User: The target is a tetratricopeptide repeat protein from Escherichia coli.

Target sequence: MCDSYIVRQKLNSNKFGIGAFHQYKGRWAKAIDAYEKHTSINPLCAELYYRLGLSYDRCYQWDKAAENYRKALSLDENHPYWHYRLGFVLERSQKYLDAAVAYQFAAQSNIKHISIWYYRSGYAYAKANKYRQSCEMYIKSI

Starting binder sequence: GPSPKAKKGLKYIAELDQEIKEIIQSIVELHEKSDLGPLELIKKNKKKMKRLAKLYSMVMKLDNAIKAESEGTESEVTIEEAIEEVEADN

Modelled complex:
Amino acid sequence: MCDSYIVRQKLNSNKFGIGAFHQYKGRWAKAIDAYEKHTSINPLCAELYYRLGLSYDRCYQWDKAAENYRKALSLDENHPYWHYRLGFVLERSQKYLDAAVAYQFAAQSNIKHISIWYYRSGYAYAKANKYRQSCEMYIKSI
Amino acid sequence: GPSPKAKKGLKYIAELDQEIKEIIQSIVELHEKSDLGPLELIKKNKKKMKRLAKLYSMVMKLDNAIKAESEGTESEVTIEEAIEEVEADN
């Protein structure tokens, strides 16, 4: 029982290796190191770059998080949640125009309008002094 | 240069853009002063966002009509009709 369960859990996490283990344990710096090595071996896997971006995000290294989220999106561009995460780290970096555009892509790529994502785009456009674009996003949030 | 009606329309666009800016600034101020989440902020700002929708519609009609006149093309709403809508709003 115990050994079978452990083997099943190990197999379920093997796709992303030791990086996923460190991520599960909340060891984000170790997750970064592991995921960077994994992307060197498998440079076309979008989710590895997303996980690396998330790990940098959790370590408050928002510029590196954004870089890796963008790499993930270059490999699999139709992922609304990854656009949203990119917007979030760009906003934390005070790159408000880029954040607004990322949030807007996240909201427009969803089959249902995401009020929160339009609202965040509207706020980011306002912080970038883009008042007409902010206006349009706030309108879409309702 | 632009026609007298187009000059009047441009003046209204500046006024409408200023009102849009002021409303958005008030939305941002509430956001930054509160601990409220986005859904609750959307609800609290619903009247302001509906006003933004009306202002934005008027600005876009004026912009499109003035651009059409300058390009020698037709627009769905004339400059005069768009100005009348703004003046009726006042």

Advisor: Every structure and outcome here comes from computer prediction, with nothing measured in a lab.

User: The first candidate is H31S. The binder's His31 hydrogen-bonds to the target's Tyr119 and lies against both that ring and Tyr123. Is this variant predicted to lose affinity?

Advisor: No, predicted affinity is preserved. Ser31 keeps the hydrogen bond and still touches Tyr123, while the binder's Ile27 picks up contact with Tyr119. A small polar side chain seems sufficient here. With no clear gain, the parent sequence, meaning the best design so far, stays unchanged.

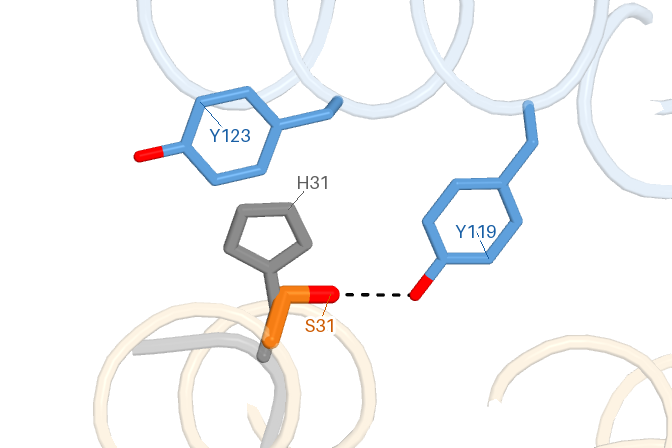
H31S beside the target's Tyr119 and Tyr123, with the old side chain gray, the new one orange and target residues blue. These views use one predicted model apiece and draw its polar contacts as dashes; the text goes by what most predictions agree on, which may be fewer bonds.

User: The binder's Leu41 rests against the target's Tyr119. Is L41Y expected to hurt or help binding?

Advisor: Neither, in the prediction. Tyr41 meets the same ring, and elsewhere the binder's Tyr56 gains a hydrogen bond to the target's Glu136. Either an aliphatic or an aromatic side chain apparently covers Tyr119 adequately. Leu41 stays.

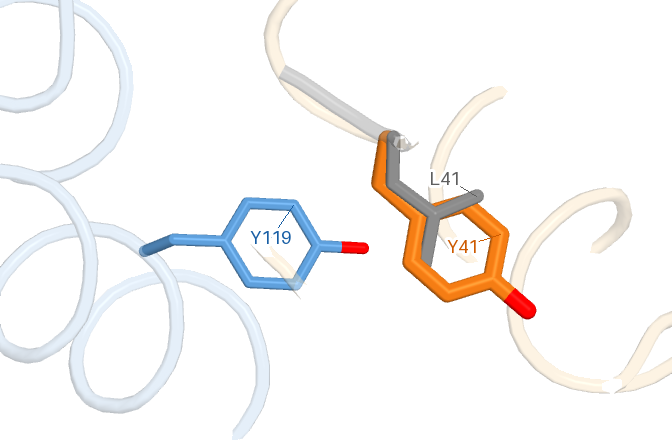
L41Y with the target's Tyr119.

User: Val28 of the binder touches the target's Tyr123. Does V28I strengthen or weaken the modelled complex?

Advisor: It does neither. Ile28 keeps Tyr123 and also reaches the target's Ala126, so there seems to be room for the extra carbon but little reward for it. The parent sequence keeps valine.

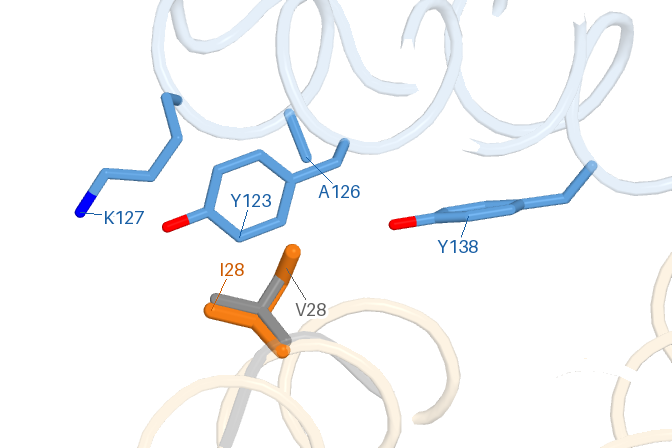
V28I among the target's Tyr123, Ala126, Lys127 and Tyr138.

User: The binder's Lys21 lies along the target's Tyr131. Is the K21E variant predicted to bind less well than the parent sequence?

Advisor: No, it is predicted to bind just as well. Glu21 also lies along Tyr131, which suggests that this contact depends little on the charge at the tip. The replacement is not kept.

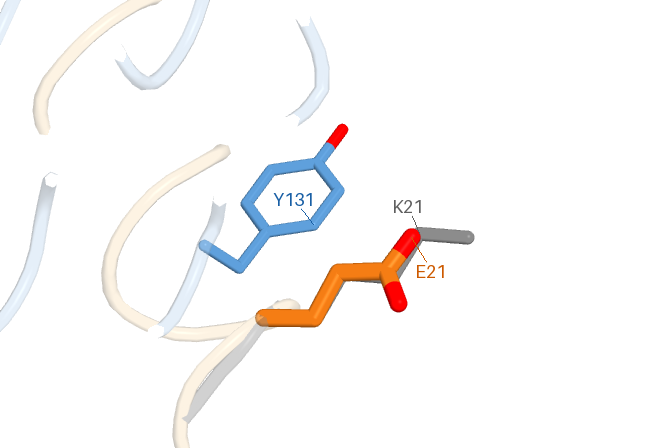
K21E next to the target's Tyr131.

User: Ile24, in the binder's first helix, sits among the target's Tyr131, Ser134, Cys135 and Tyr138. What is the expected binding outcome of I24M?

Advisor: Probably improved binding. Met24 keeps those neighbors and adds Ala126, while the binder's Tyr56 comes against the target's Arg132. Methionine may fit this largely nonpolar hollow more comfortably than isoleucine does. This candidate becomes the parent sequence.

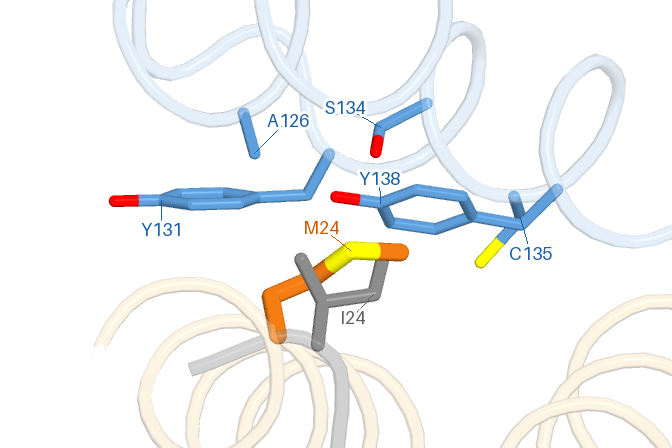
I24M surrounded by the target's Ala126, Tyr131, Ser134, Cys135 and Tyr138.

User: Leu39, in the binder's second helix, touches the target's Ile116. What happens to predicted binding when the binder carries L39E?

Advisor: It probably stays level. Glu39 still touches Ile116. The position may be exposed enough for glutamate's carbons to make the contact while its charge faces water. Leu39 is retained.

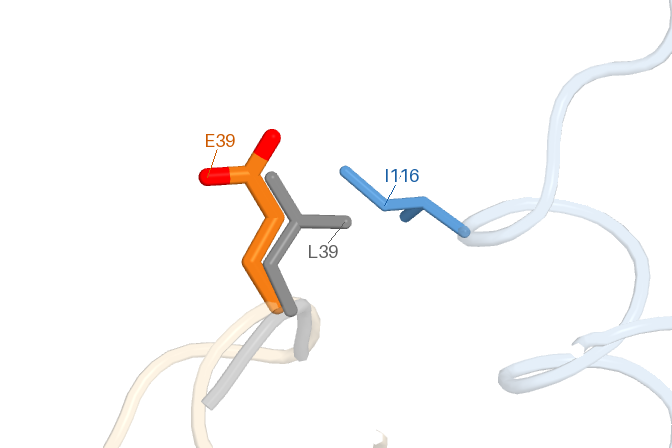
L39E beside the target's Ile116.

User: Back to the binder's His31, with its hydrogen bond to Tyr119 and its contact with Tyr123. Does the H31F variant lose affinity in the prediction?

Advisor: Yes, predicted affinity drops. Phe31 touches both target tyrosines but cannot form the hydrogen bond, and a new contact between the binder's Ile20 and the target's Tyr131 does not compensate. Since serine kept the bond and was tolerated, polarity seems more valuable here than a ring. His31 stays.

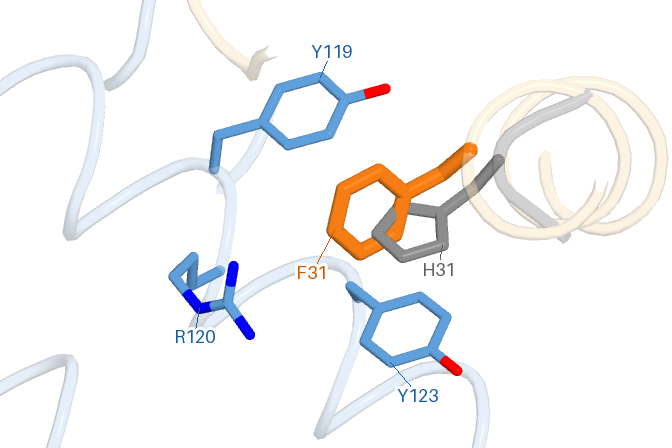
H31F near the target's Tyr119, Arg120 and Tyr123.

User: In the current parent sequence, Leu52 contacts the target's Cys135. Should L52M hurt or help predicted binding?

Advisor: Neither. Met52 touches Cys135 and Tyr138, while the binder's Met24 loses its contact with Tyr138. The two side chains may simply trade coverage of that ring. The replacement is not carried forward.

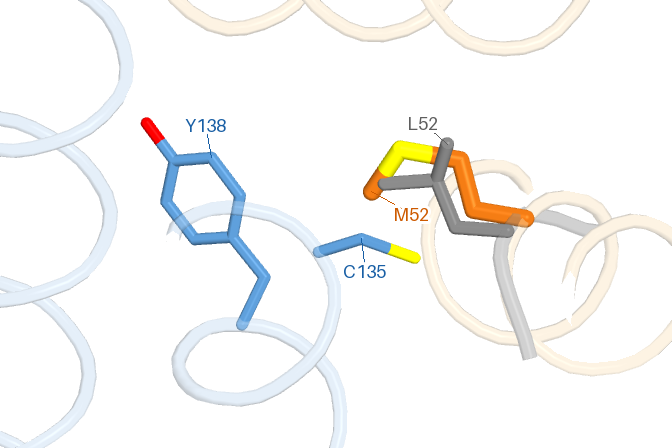
L52M with the target's Cys135 and Tyr138.

User: K21A removes most of the binder lysine that lies along the target's Tyr131. Is that computed to strengthen or weaken the complex?

Advisor: It does neither. Even Ala21 reaches Tyr131. Together with the glutamate result, this implies that the part of the residue nearest the backbone supplies what is needed. Lys21 remains.

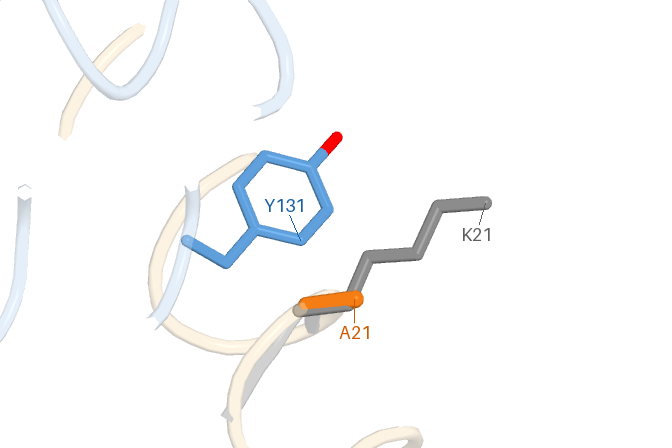
K21A against the target's Tyr131.

User: H31L puts leucine in place of the binder histidine that bonds to Tyr119 and touches Tyr123. Is this variant expected to bind less well than the parent sequence?

Advisor: Yes, less well in the prediction. Leu31 touches Tyr119 but loses the hydrogen bond and Tyr123. The binder's Leu39, Leu41 and Ile42 also lose their contacts with the target's Ile116, Tyr119 and Ser115, respectively. The binder's Ile20 and Gln25 gain contact with Tyr131, the latter with a hydrogen bond, but that is not enough. As with phenylalanine, the missing bond to Tyr119 is the likely cause, and His31 is kept.

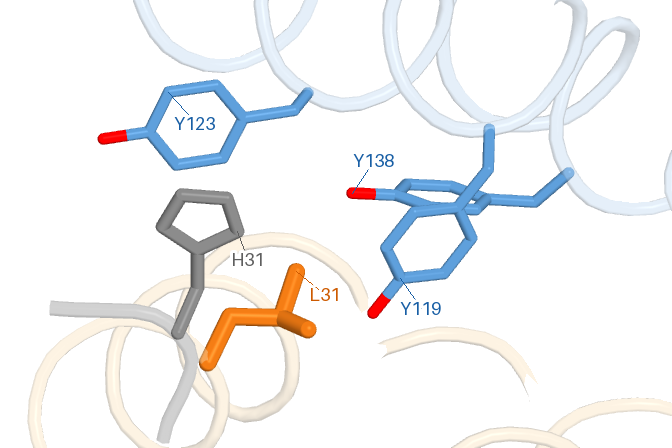
H31L among the target's Tyr119, Tyr123 and Tyr138.

User: The binder's Val59 only grazes the target's Arg132. What binding outcome is expected for V59A?

Advisor: Probably unchanged binding. Ala59 is just as marginal a neighbor of Arg132, and the binder's Ile20 gains contact with the target's Tyr131. Valine presumably has little to lose here. The parent sequence stands.

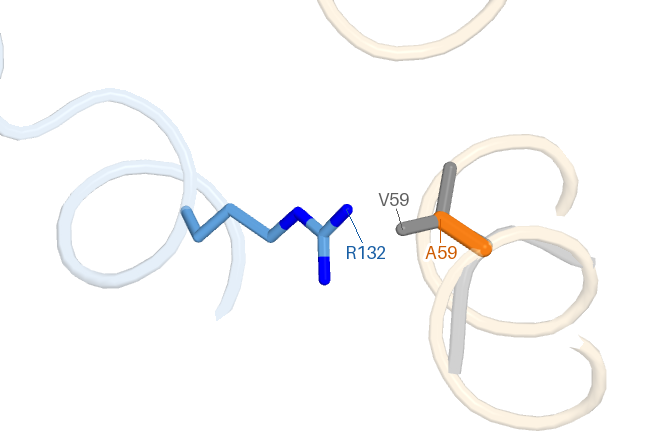
V59A near the target's Arg132.

User: The binder's Glu32 lies against the target's Tyr123, hydrogen-bonds to it and forms a salt bridge with Lys127. What happens to modelled binding with E32D?

Advisor: It probably holds steady. Asp32 preserves all of these interactions, so the shorter acid evidently still reaches. The binder's Ile20 again picks up Tyr131. Glu32 stays.

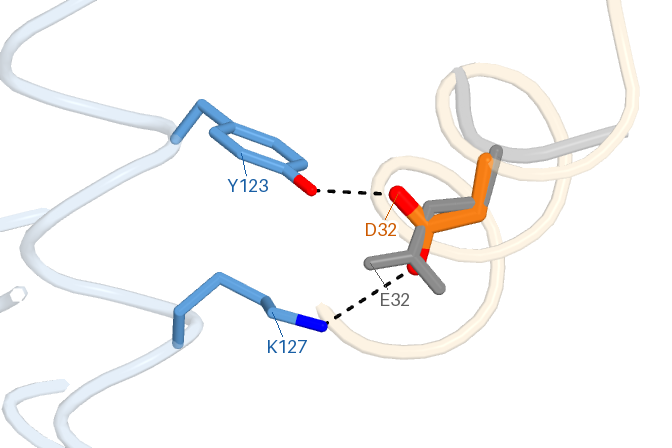
E32D with the target's Tyr123 and Lys127.

User: Ile20 of the binder rests on the target's Cys135. Is the I20R variant predicted to lose affinity?

Advisor: Yes, the predicted loss is large. Arg20 still touches Cys135, and the binder's Tyr56 loses contact with the target's Arg132. Those changes alone hardly explain such a drop. Plausibly, a long, positively charged side chain is costly on a nonpolar spot so close to Arg132. Ile20 is retained.

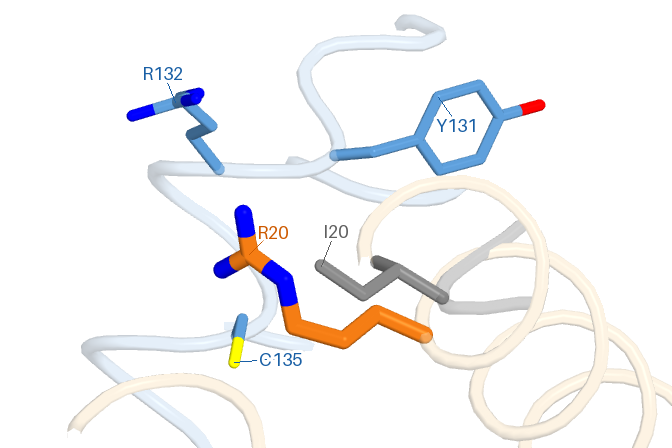
I20R near the target's Tyr131, Arg132 and Cys135.

User: The binder's Met24 contacts the target's Ala126, Tyr131, Ser134, Cys135 and Tyr138. Is M24V expected to hurt or help binding?

Advisor: It is predicted to help. Val24 touches the same residues despite being smaller. The binder's Gln25 gains a hydrogen bond to Tyr131, while Tyr56 loses contact with Arg132. Valine and methionine both reach Ala126, which isoleucine did not, so fit may matter more than size. The contacts don't settle why valine does better than methionine, though its compactness could let the helix sit more snugly. This candidate is the new parent sequence.

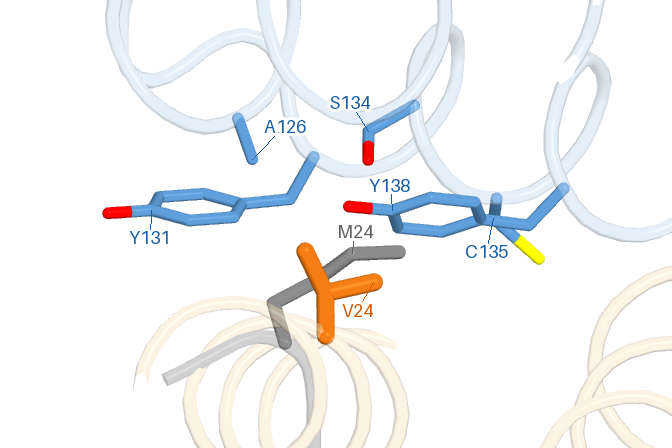
M24V within the target's Ala126, Tyr131, Ser134, Cys135 and Tyr138.

User: The binder's Leu52 now touches the target's Cys135, Tyr138 and Ile139. Does L52Q strengthen or weaken the predicted complex?

Advisor: It weakens it. Gln52 keeps Cys135 and Ile139 but loses Tyr138. The binder's Val24 loses that ring too, and Gln25's hydrogen bond to Tyr131 disappears. Given that methionine was tolerated, the likely problem is a polar amide in a hydrophobic patch. Leu52 stays.

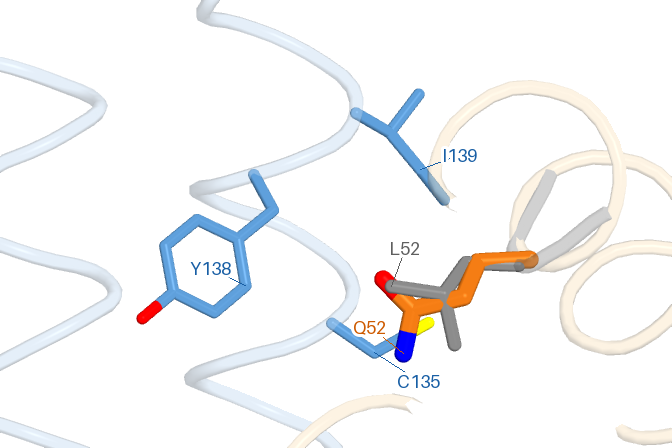
L52Q beside the target's Cys135, Tyr138 and Ile139.

User: Pro38 of the binder sits against the target's Ile116 and Tyr119. Is the P38D variant computed to bind less well than the parent sequence?

Advisor: No, about equally well in the prediction. Asp38 keeps both contacts and adds a salt bridge with the target's Arg120. An ion pair at the edge of an interface may earn little, because water competes for both charges. Proline is kept.

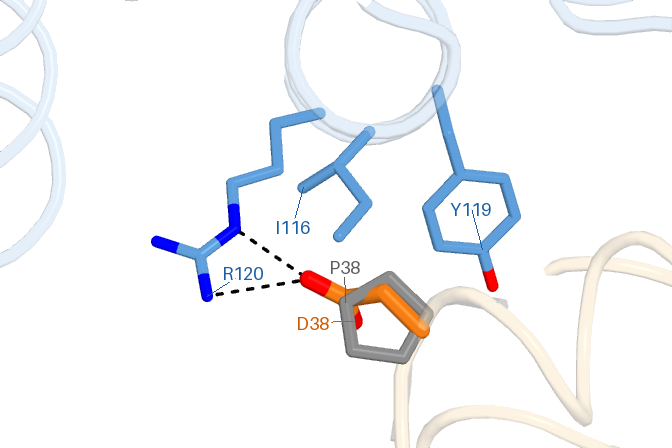
P38D with the target's Ile116, Tyr119 and Arg120.

User: E32M replaces the binder glutamate that hydrogen-bonds to Tyr123 and pairs with Lys127. What is the expected effect on binding?

Advisor: Probably little change. Met32 loses both polar interactions and only brushes those target residues. With aspartate and methionine both tolerated, these bonds appear to contribute little overall. The parent sequence keeps Glu32.

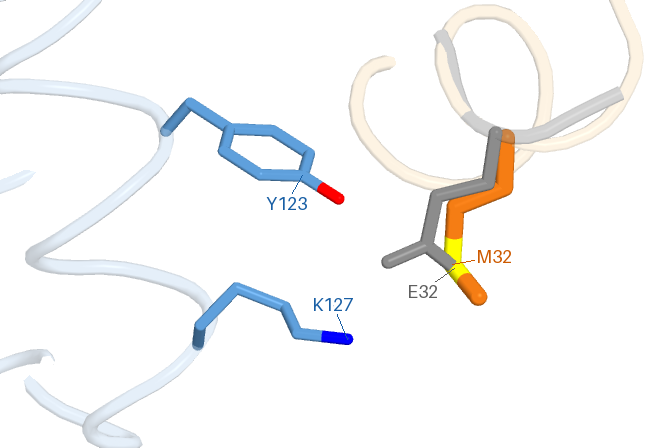
E32M near the target's Tyr123 and Lys127.

User: The binder's Asp63 forms a salt bridge with the target's Arg132. What happens to predicted binding when the binder carries D63F?

Advisor: It probably deteriorates sharply. Phe63 finds no stable contact with the target, and the binder's Val59 loses its contact with Arg132 as well. This salt bridge seems to matter much more than the one to Lys127, although phenylalanine's bulk could share the blame. Asp63 stays.

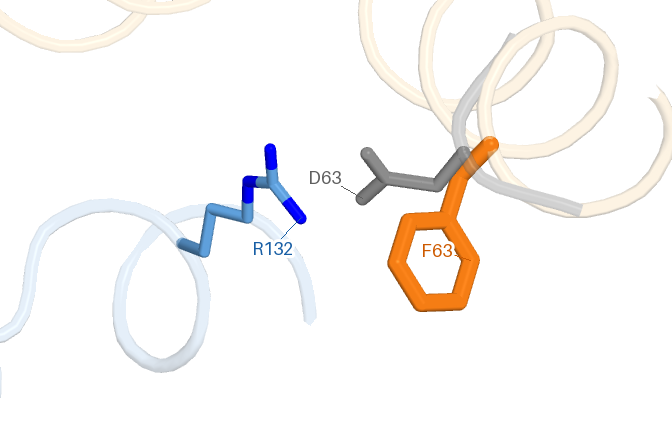
D63F with the target's Arg132.

User: Which design is best overall, and what does this target want from a binder?

Advisor: The best is the Val24 candidate, reached through I24M and then M24V. It differs from the start only by I24V, yet is predicted to bind far better, and its modelled interface is a confident one.

Final binder sequence: GPSPKAKKGLKYIAELDQEIKEIVQSIVELHEKSDLGPLELIKKNKKKMKRLAKLYSMVMKLDNAIKAESEGTESEVTIEEAIEEVEADN

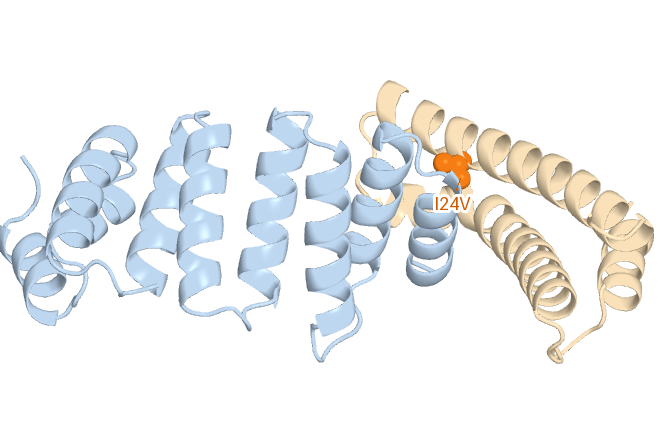
The whole final complex, with the target pale blue, the binder pale orange and the side chain that differs from the start as orange spheres.

The predictions favor a hydrophobic center over the target's Cys135 and Tyr138, with a compact valine at binder position 24, isoleucine at 20, and leucine or methionine at 52. The binder's Ile27, Ile42, Met49, Ala53 and Tyr56 extend this surface, though their importance is untested.

On either side, they favor specific polar partners. Binder position 31 wants a hydrogen-bonding side chain, such as histidine or serine, for the target's Tyr119. Position 63 favors its aspartate facing Arg132, which the binder's Asp17 also pairs with. Positions 21, 28, 32, 38, 39, 41 and 59 tolerate the replacements tried, and extra contacts there bring no clear predicted gain.

The changes to avoid, by these predictions, are a purely hydrophobic residue at 31, a polar one such as glutamine at 52 and, above all, arginine at 20 or a bulky nonpolar ring in place of the acid at 63.